The target is the intraflagellar transport protein 81 homolog from Strongyloidea.

Target sequence: MSLDSLNFIIQNLNSPPFNCNTSLIAFDLWSPTTLLQQLSDVISWITQTDNVDVTKETPDETALRLLYYLKILKFNPPTDIDDLEEWRSGLVEGAKRSVYPVLFYIFSNVEILKQRAYLAKYLVKVVPFCF

Starting nanobody, numbered sequentially along the chain: QVQLVESGGGLVQAGGSLRLSCAASRSISRFWLMGWYRQAPGKQRELVADIFSNGSTIYADSVKGRFTIARDNAKNTAYLQMNSLKPEDTAVYYCNADSLGSLFEDLWGQGTQVTVSS

Here is the predicted structure of the unmutated complex.
Amino acid sequence: MSLDSLNFIIQNLNSPPFNCNTSLIAFDLWSPTTLLQQLSDVISWITQTDNVDVTKETPDETALRLLYYLKILKFNPPTDIDDLEEWRSGLVEGAKRSVYPVLFYIFSNVEILKQRAYLAKYLVKVVPFCF
Amino acid sequence: QVQLVESGGGLVQAGGSLRLSCAASRSISRFWLMGWYRQAPGKQRELVADIFSNGSTIYADSVKGRFTIARDNAKNTAYLQMNSLKPEDTAVYYCNADSLGSLFEDLWGQGTQVTVSS
């Protein structure tokens, strides 16, 4: 991920509603759990759903919830099967290689993604744990 | 198994028009969202237009006012009418559909080439 893309993520995280007050160095030092929690909060924000404490979920619960919303938002994961499995593993671990591309995608497409997420609430029946 | 097959691509001069079709092998009424995406060489795949099951649409800024997406549930087909084409519209165009009943299955067509010459 380029330095410009990383600065773009940080600018958005430092803006309302997140107000993280972070820098390149500080952000690089975030724990995987902190980074995963921030991704979860960004997803809740763009989908207008309540925040979820990732420390109170199993990794499987976090994976299903995040993957469901990323499907609605039309994030395109890696297409190669080995890269896809590594990406999924990294997502629930809070790895930068998996989380940073998702944050960049969401912040780059805010207006479109807000519209998709809003319409999804009325056009798609969401049944947690039925996936 | 639902299959999506795109057609209608080709070579066209700038200012021209094309109509892309995406034929589904089964009913499209169950898809809450269908869309067109495009990918130019060396670039990431980008949204062109979405159409929702309630008829709402979303367009990328670069195509607003020039492109129109439609769906025809009776013919199991989605359409992209492309007017006032520009060389920048040159790409492979992909149809996509989503039912969330197959949350882990990507429903994409094979793509159709659109080339806009000066």
């Amino acid at each position: 991920m380029s330095l410009d893309s990383l600065n773009f993520i940080i600018q958005n995280l430092n803006s309302p509603p997140f107000n993280c007050n972070t820098s390149l160095i500080a952000f690089d030092l975030w724990s995987p759990t902190t980074l995963l929690q921030q991704l979860s909060d960004v997803i809740s924000w763009i989908t207008q759903t309540d925040n979820v404490d990732v420390t109170k979920e199993t990794p499987d619960e976090t994976a299903l919830r995040l993957l469901y919303y990323l499907k609605i938002l039309k994030f395109n994961p890696p297409t190669d099967i080995d890269d896809l499995e590594e990406w999924r593993s990294g997502l629930v671990e809070g790895a930068k290689r998996s989380v940073y591309p998702v944050l960049f995608y969401i912040f780059s497409n805010v207006e479109i993604l807000k519209q998709r997420a809003y319409l999804a609430k009325y056009l798609v029946k969401v049944v947690p744990f039925c996936f | 198994q639902v299959q999506l097959v795109e057609s209608g691509g080709g070579l066209v001069q700038a200012g021209g028009s094309l109509r892309l079709s995406c034929a589904a092998s089964r009913s499209i009424s169950r898809f809450w969202l269908m869309g067109w995406y495009r990918q130019a060489p060396g670039k990431q795949r980008e949204l062109v237009a979405d159409i929702f099951s309630n008829g709402s649409t979303i367009y990328a800024d670069s195509v607003k006012g020039r492109f129109t997406i439609a769906r025809d549930n009776a013919k199991n087909t989605a359409y992209l009418q492309m007017n006032s084409l520009k060389p920048e519209d040159t790409a492979v165009y992909y149809c996509n559909a989503d039912s969330l009943g197959s949350l882990f299955e990507d429903l994409w067509g094979q793509g159709t080439q659109v080339t806009v010459s000066s």

All structures and outcomes are computational predictions, and none comes from an experiment.

## Design 1: N54D

Binder N54, in CDR2, rests against target L123. N54D is predicted to be tolerated, ranking about level with the starting design, which remains the running best. Aspartate keeps the contact, probably because it resembles asparagine in shape, and binder D98 gains a salt bridge to target K74.

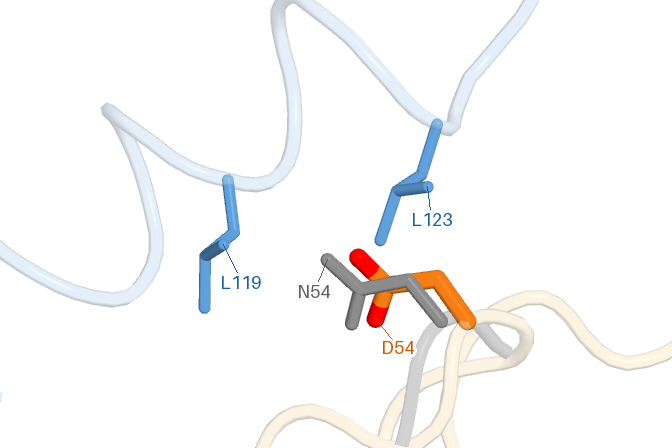
N54D near target L119 and L123, with the old side chain gray, the new one orange and target residues blue. The close-ups each come from a single predicted structure, whose polar contacts are dashed; the text goes by what most predictions agree on, which may be fewer bonds.

## Design 2: D50S, F52G

In CDR2, D50 forms a salt bridge with target R116, while F52 lies against target R116, L119 and L123. The D50S/F52G design underperforms severely in silico and cannot be placed reliably. Losing the charge, the aromatic surface or both may be responsible.

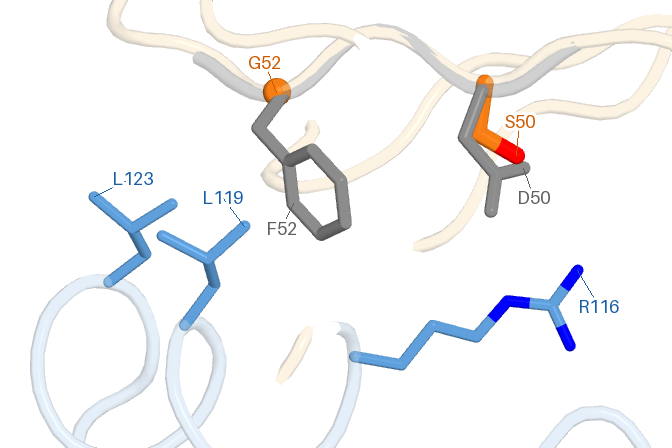
F52G and D50S, overlaid on the earlier pose, with target R116, L119 and L123.

## Design 3: L100I, D106G

Both substitutions fall in CDR3, where L100 contacts target I72 and V124 and D106 grazes target K71. The pair is predicted to be damaging, and its pose is uncertain. Isoleucine's branching or glycine's flexibility could unsettle the loop, but their effects are not separated.

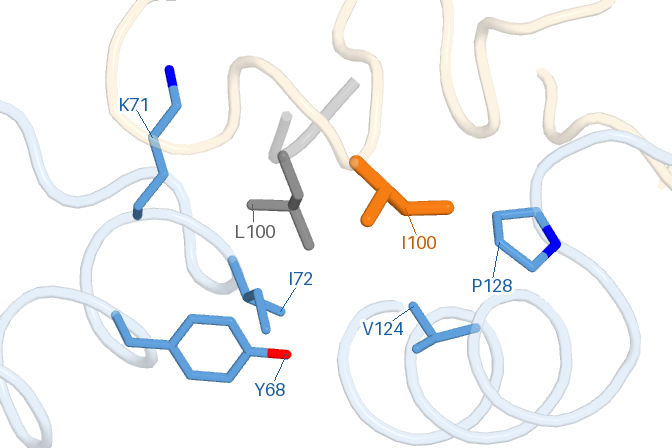
L100I with target Y68, K71, I72, V124 and P128.

## Design 4: L33I, L100E, L103Y

Three binder leucines change: L33 in CDR1, which contacts target K74; L100, against target I72 and V124; and L103 in CDR3, against target Y68 and K71. The combination outperforms the starting design in silico and becomes the running best. I33 only brushes target K74 and R116, E100 lies along target K125, and Y103 meets target Y68. An acid near a lysine and a pairing of aromatic rings are both plausible benefits, though no single substitution can be credited.

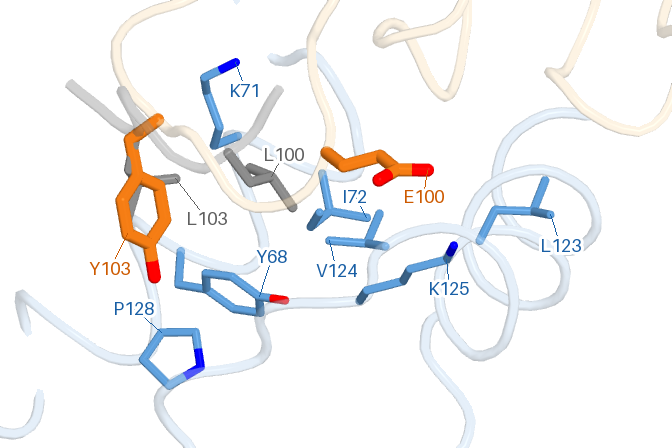
L103Y and L100E with target Y68, K71, I72 and L123 to K125.

## Design 5: D50N, E100Y

Binder D50 pairs with target R116, and E100 lies along target K125. Replacing them with asparagine and tyrosine is predicted to be highly damaging, leaving no dependable pose. Each substitution removes an acid beside a basic target residue, which may explain the loss.

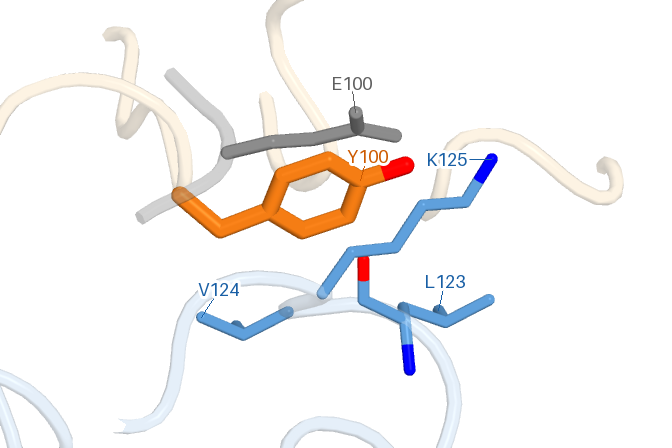
E100Y, overlaid on the earlier pose, with target L123, V124 and K125.

## Design 6: E100L, Y103F

E100L restores the original leucine in place of the glutamate beside target K125, and Y103F removes the hydroxyl from the ring contacting target Y68. This design falls far below the running best in silico, with its placement unresolved. Leucine supported a pose in the starting design, so its effect may depend on its neighbors, or the tyrosine hydroxyl may matter.

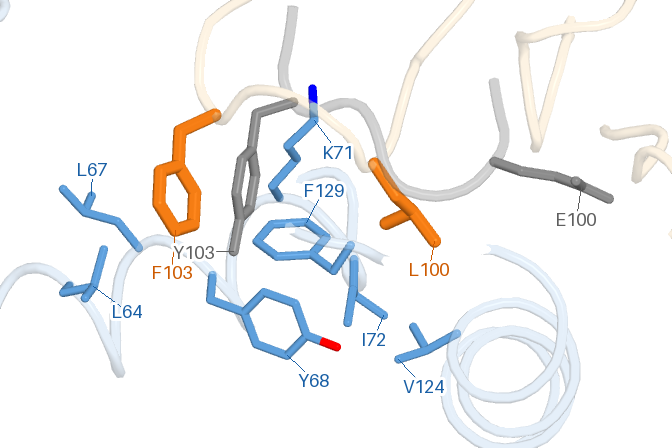
Y103F and E100L with target residues including L67, Y68, I72 and V124.

## Design 7: D106Y

In the running best, binder D106 forms a salt bridge with target K74. D106Y alone is predicted to be strongly damaging. No reliable pose emerges, perhaps because a bulky, rigid ring cannot make a suitable polar contact at this site.

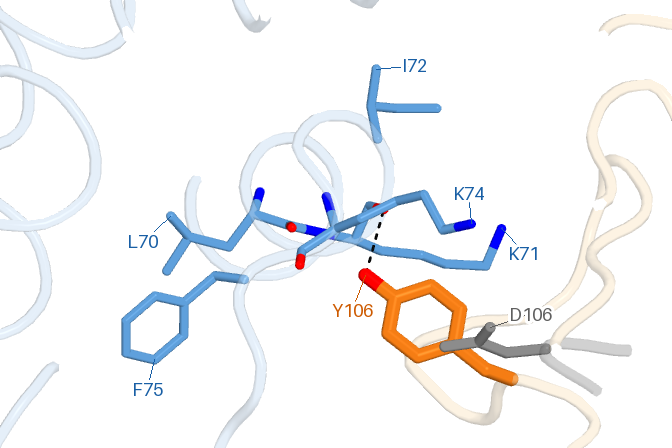
D106Y with target L70, K71, I72, K74 and F75.

## Design 8: D106Q

The same aspartate, paired with target K74, now becomes glutamine. The substitution is predicted to be advantageous and enters the running best. Q106 lies along K74 and hydrogen-bonds to its backbone, while binder framework residue Y37 gains a hydrogen bond to that lysine. Binder F52 reaches target A120, I58 trades target I112 for R116, and W32 leaves target L123. Glutamine's extra length and hydrogen-bond-donating amide apparently suit this target loop better than a short acid does.

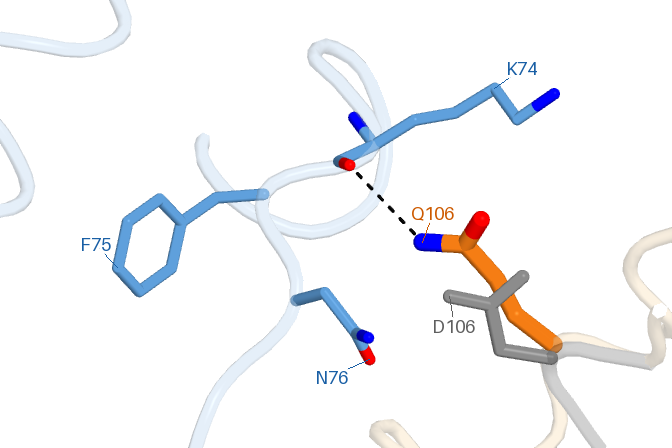
D106Q with target K74, F75 and N76, the old binder overlaid on the new pose.

## Design 9: S53L, S102K, Q106D

Binder S53 in CDR2 lightly touches target L123, while S102 in CDR3 makes a backbone hydrogen bond with target K71, and Q106 engages the target K74 backbone. Changing them to leucine, lysine and aspartate makes the design underperform by a wide margin in silico. Its pose is too uncertain to assign a cause.

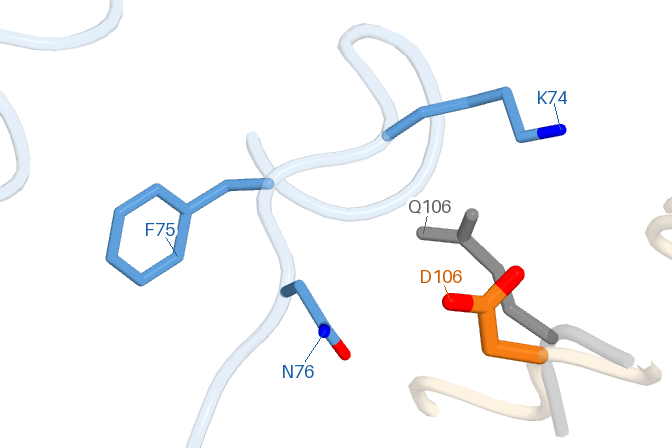
Q106D with target K74, F75 and N76.

## Design 10: S102K, Q106D

Here S53 stays, and only the binder residues bonded to target K71 and K74 change. The design underperforms in silico, though less severely than design 9, suggesting that leucine fits poorly at 53. The pose shifts: K102 skims target V126, V127 and F129, and D106 regains its salt bridge. Binder F104 gains contacts with target Y68 and K71, but I33 and Y37 lose K74. Reversing D106Q is a likely contributor.

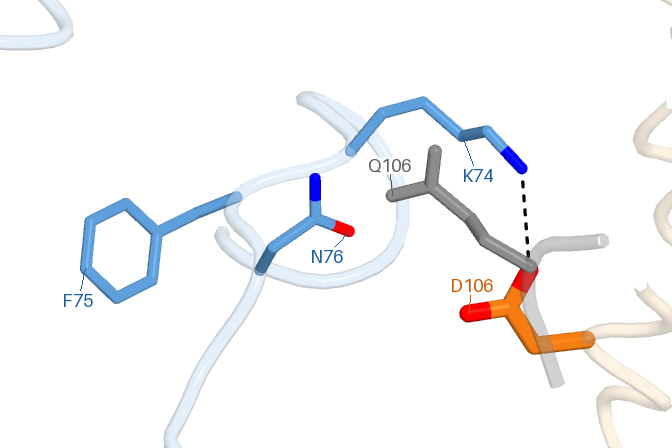
Q106D beside the target segment K74 to N76.

## Design 11: S99E, S102K

Binder S99 and S102, both in CDR3, each make a backbone hydrogen bond with target K71. With glutamate and lysine in their places, the design outperforms the running best in silico and replaces it. Both bonds persist, so the contacts do not explain the gain. Lysine at 102 is evidently acceptable in this combination, which retains Q106.

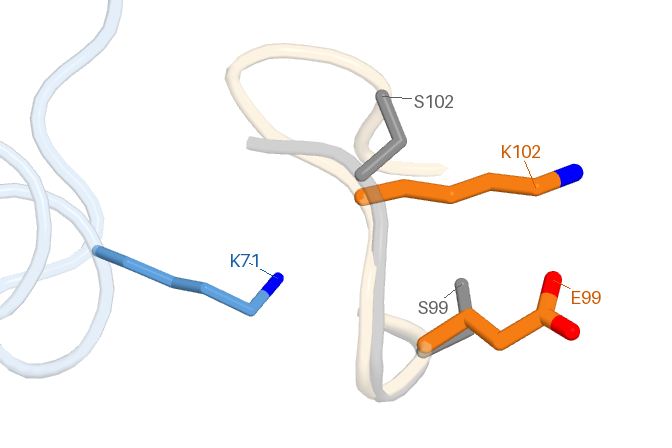
S102K and S99E with target K71.

## Design 12: Y103S

Binder Y103 now sits against target L67, V126 and F129. Shortening it to serine is predicted to be damaging, and tyrosine stays. S103 makes a backbone hydrogen bond with target K71, but binder K102 loses its own, and F104 exchanges target W87 for K71. A small polar side chain probably cannot cover this hydrophobic patch.

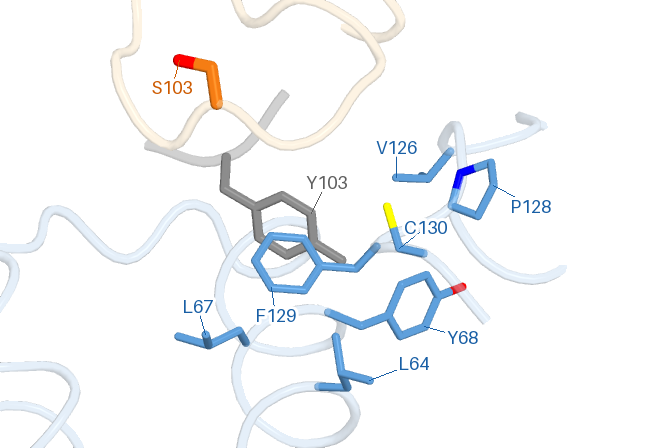
Y103S with target residues including L67, Y68, V126 and F129.

## Design 13: W32I, G101Y

W32 in CDR1 spans target K71, I72, K74, A120 and V124, whereas G101 in CDR3 just reaches target K71 and K125. The W32I/G101Y design underperforms heavily in silico and has no trustworthy pose. Isoleucine may cover too little surface, tyrosine may crowd the loop, or both.

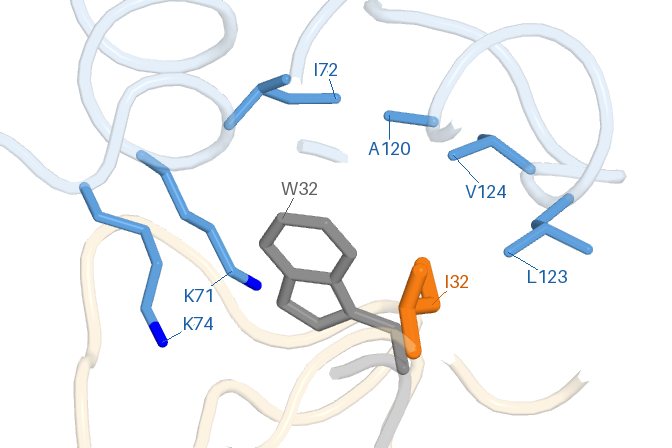
W32I with target K71, I72, K74, A120, L123 and V124.

## Design 14: F52V

Binder F52 covers target R116, L119, A120 and L123 at the end of a helix. F52V is predicted to be damaging. Valine retains only L119, and binder W32 loses target K71 and K74, although Q106 gains a hydrogen bond to target N76. Hydrophobicity alone seems insufficient without the ring's reach.

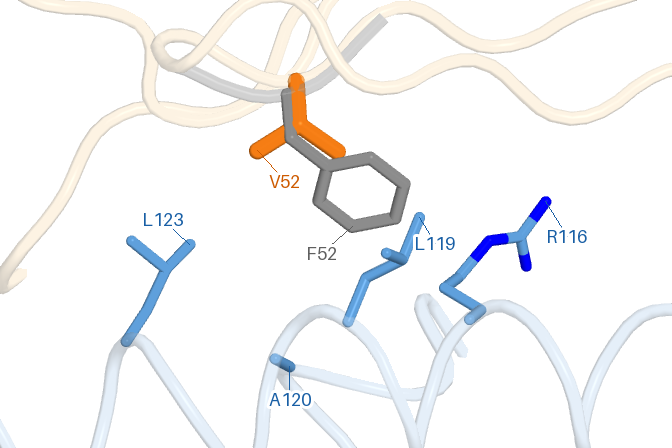
F52V with target R116, L119, A120 and L123.

## Design 15: N96D, G101A

In CDR3, N96 hydrogen-bonds to target K74, and G101 has marginal contact with target K71 and K125. Together, N96D and G101A are predicted to be very damaging. Binder D96 and D50 both gain salt bridges to K74, and A101 grazes target F129. However, binder W32 loses K71 and K74, and Q106 loses its bond to the K74 backbone. The added charge may rearrange the lysine's partners, or alanine may restrict a backbone shape that glycine allows.

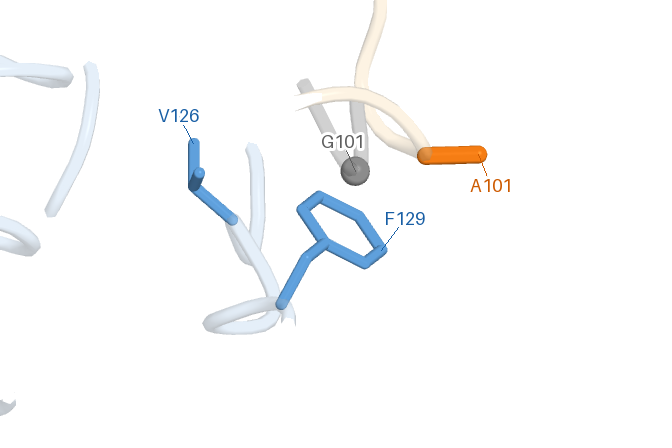
G101A with target V126 and F129.

## Design 16: D50E, E105A

Binder D50 pairs with target R116, while E105 in CDR3 has no persistent target contact. The D50E/E105A design outperforms the running best in silico and is carried forward. E50 forms salt bridges with both target K74 and R116, and A105 brushes target K71 and N76. Binder G101 and Y103 gain backbone-to-backbone hydrogen bonds with target V127 and C130, respectively. The longer acid plausibly helps by reaching two basic residues, but E105A may also contribute.

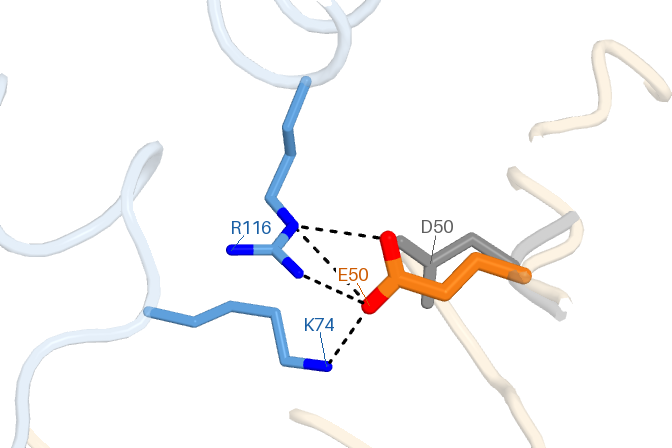
D50E with target K74 and R116.

## Design 17: N96Q

Binder N96, hydrogen-bonded to target K74, is lengthened to glutamine. The design underperforms in silico, so asparagine is retained. Q96 keeps the bond, leaving the decline unexplained by contacts, although extra length could strain the geometry around the lysine.

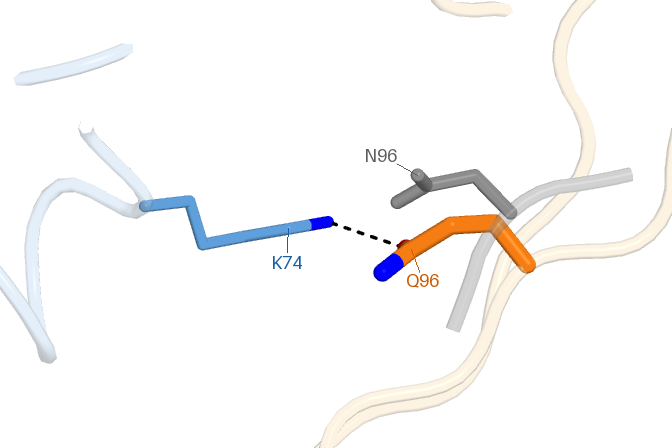
N96Q with target K74.

## Design 18: W32F, I58R, E100P

Binder W32 contacts target K71, I72, K74, A120 and V124; I58 in CDR2 lies against target Q115, R116 and L119; and E100 skims target K71, L123 and K125. Substituting phenylalanine, arginine and proline is predicted to be severely damaging, and no pose is well supported. A smaller ring, a positive charge near R116 and a constrained CDR3 backbone are all possible causes.

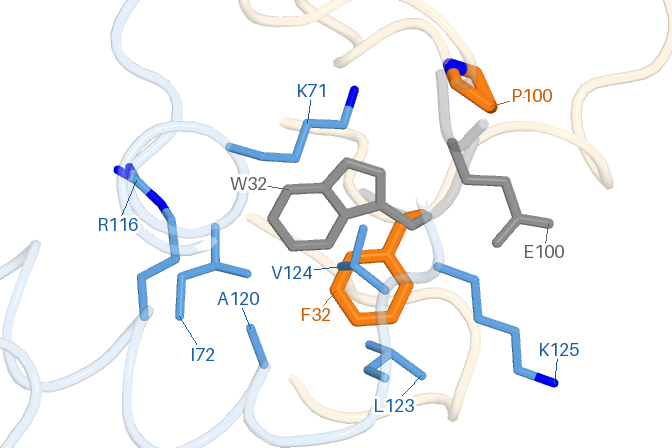
W32F and E100P, overlaid on the earlier pose, with target residues including K71, I72, V124 and K125.

## What the predictions favor

Design 16 is the best overall, far outperforming the start in silico with a confidently modelled interface. It carries L33I, D50E, S99E, L100E, S102K, L103Y, E105A and D106Q.

Final sequence: QVQLVESGGGLVQAGGSLRLSCAASRSISRFWIMGWYRQAPGKQRELVAEIFSNGSTIYADSVKGRFTIARDNAKNTAYLQMNSLKPEDTAVYYCNADEEGKYFAQLWGQGTQVTVSS

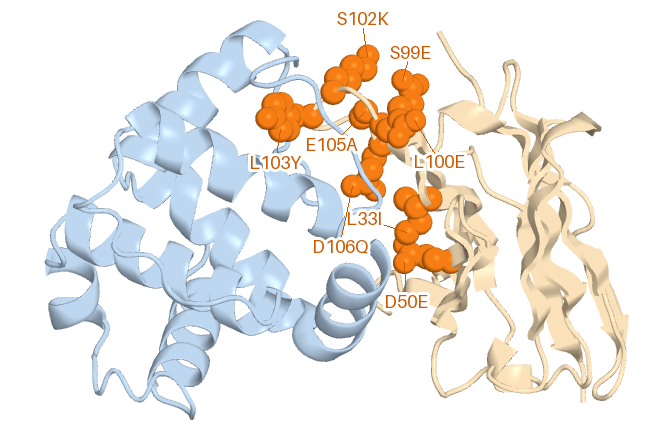
The final complex, with the target pale blue, the binder pale orange and side chains that differ from the start as orange spheres.

The predictions favor a polar network around target K74: binder E50, which also reaches target R116, together with Y37, asparagine at 96 and glutamine at 106. Nearby, binder D98 pairs with target K71.

Aromatic side chains cover the hydrophobic surfaces. Binder W32 spans target I72, A120 and V124, F52 covers L119 and L123, Y103 meets L67, V126 and F129, and F104 reaches F75, L84 and W87. Binder G101 and Y103 also bond to the backbone of the target's C-terminal loop.

Single substitutions argue against small residues at binder positions 52 and 103, glutamine at 96 and tyrosine at 106. Combined substitutions suggest, less firmly, avoiding leucine at 53 and not giving up W32, G101 or the acids at 50 and 100. Additional salt bridges do not by themselves ensure better predicted binding.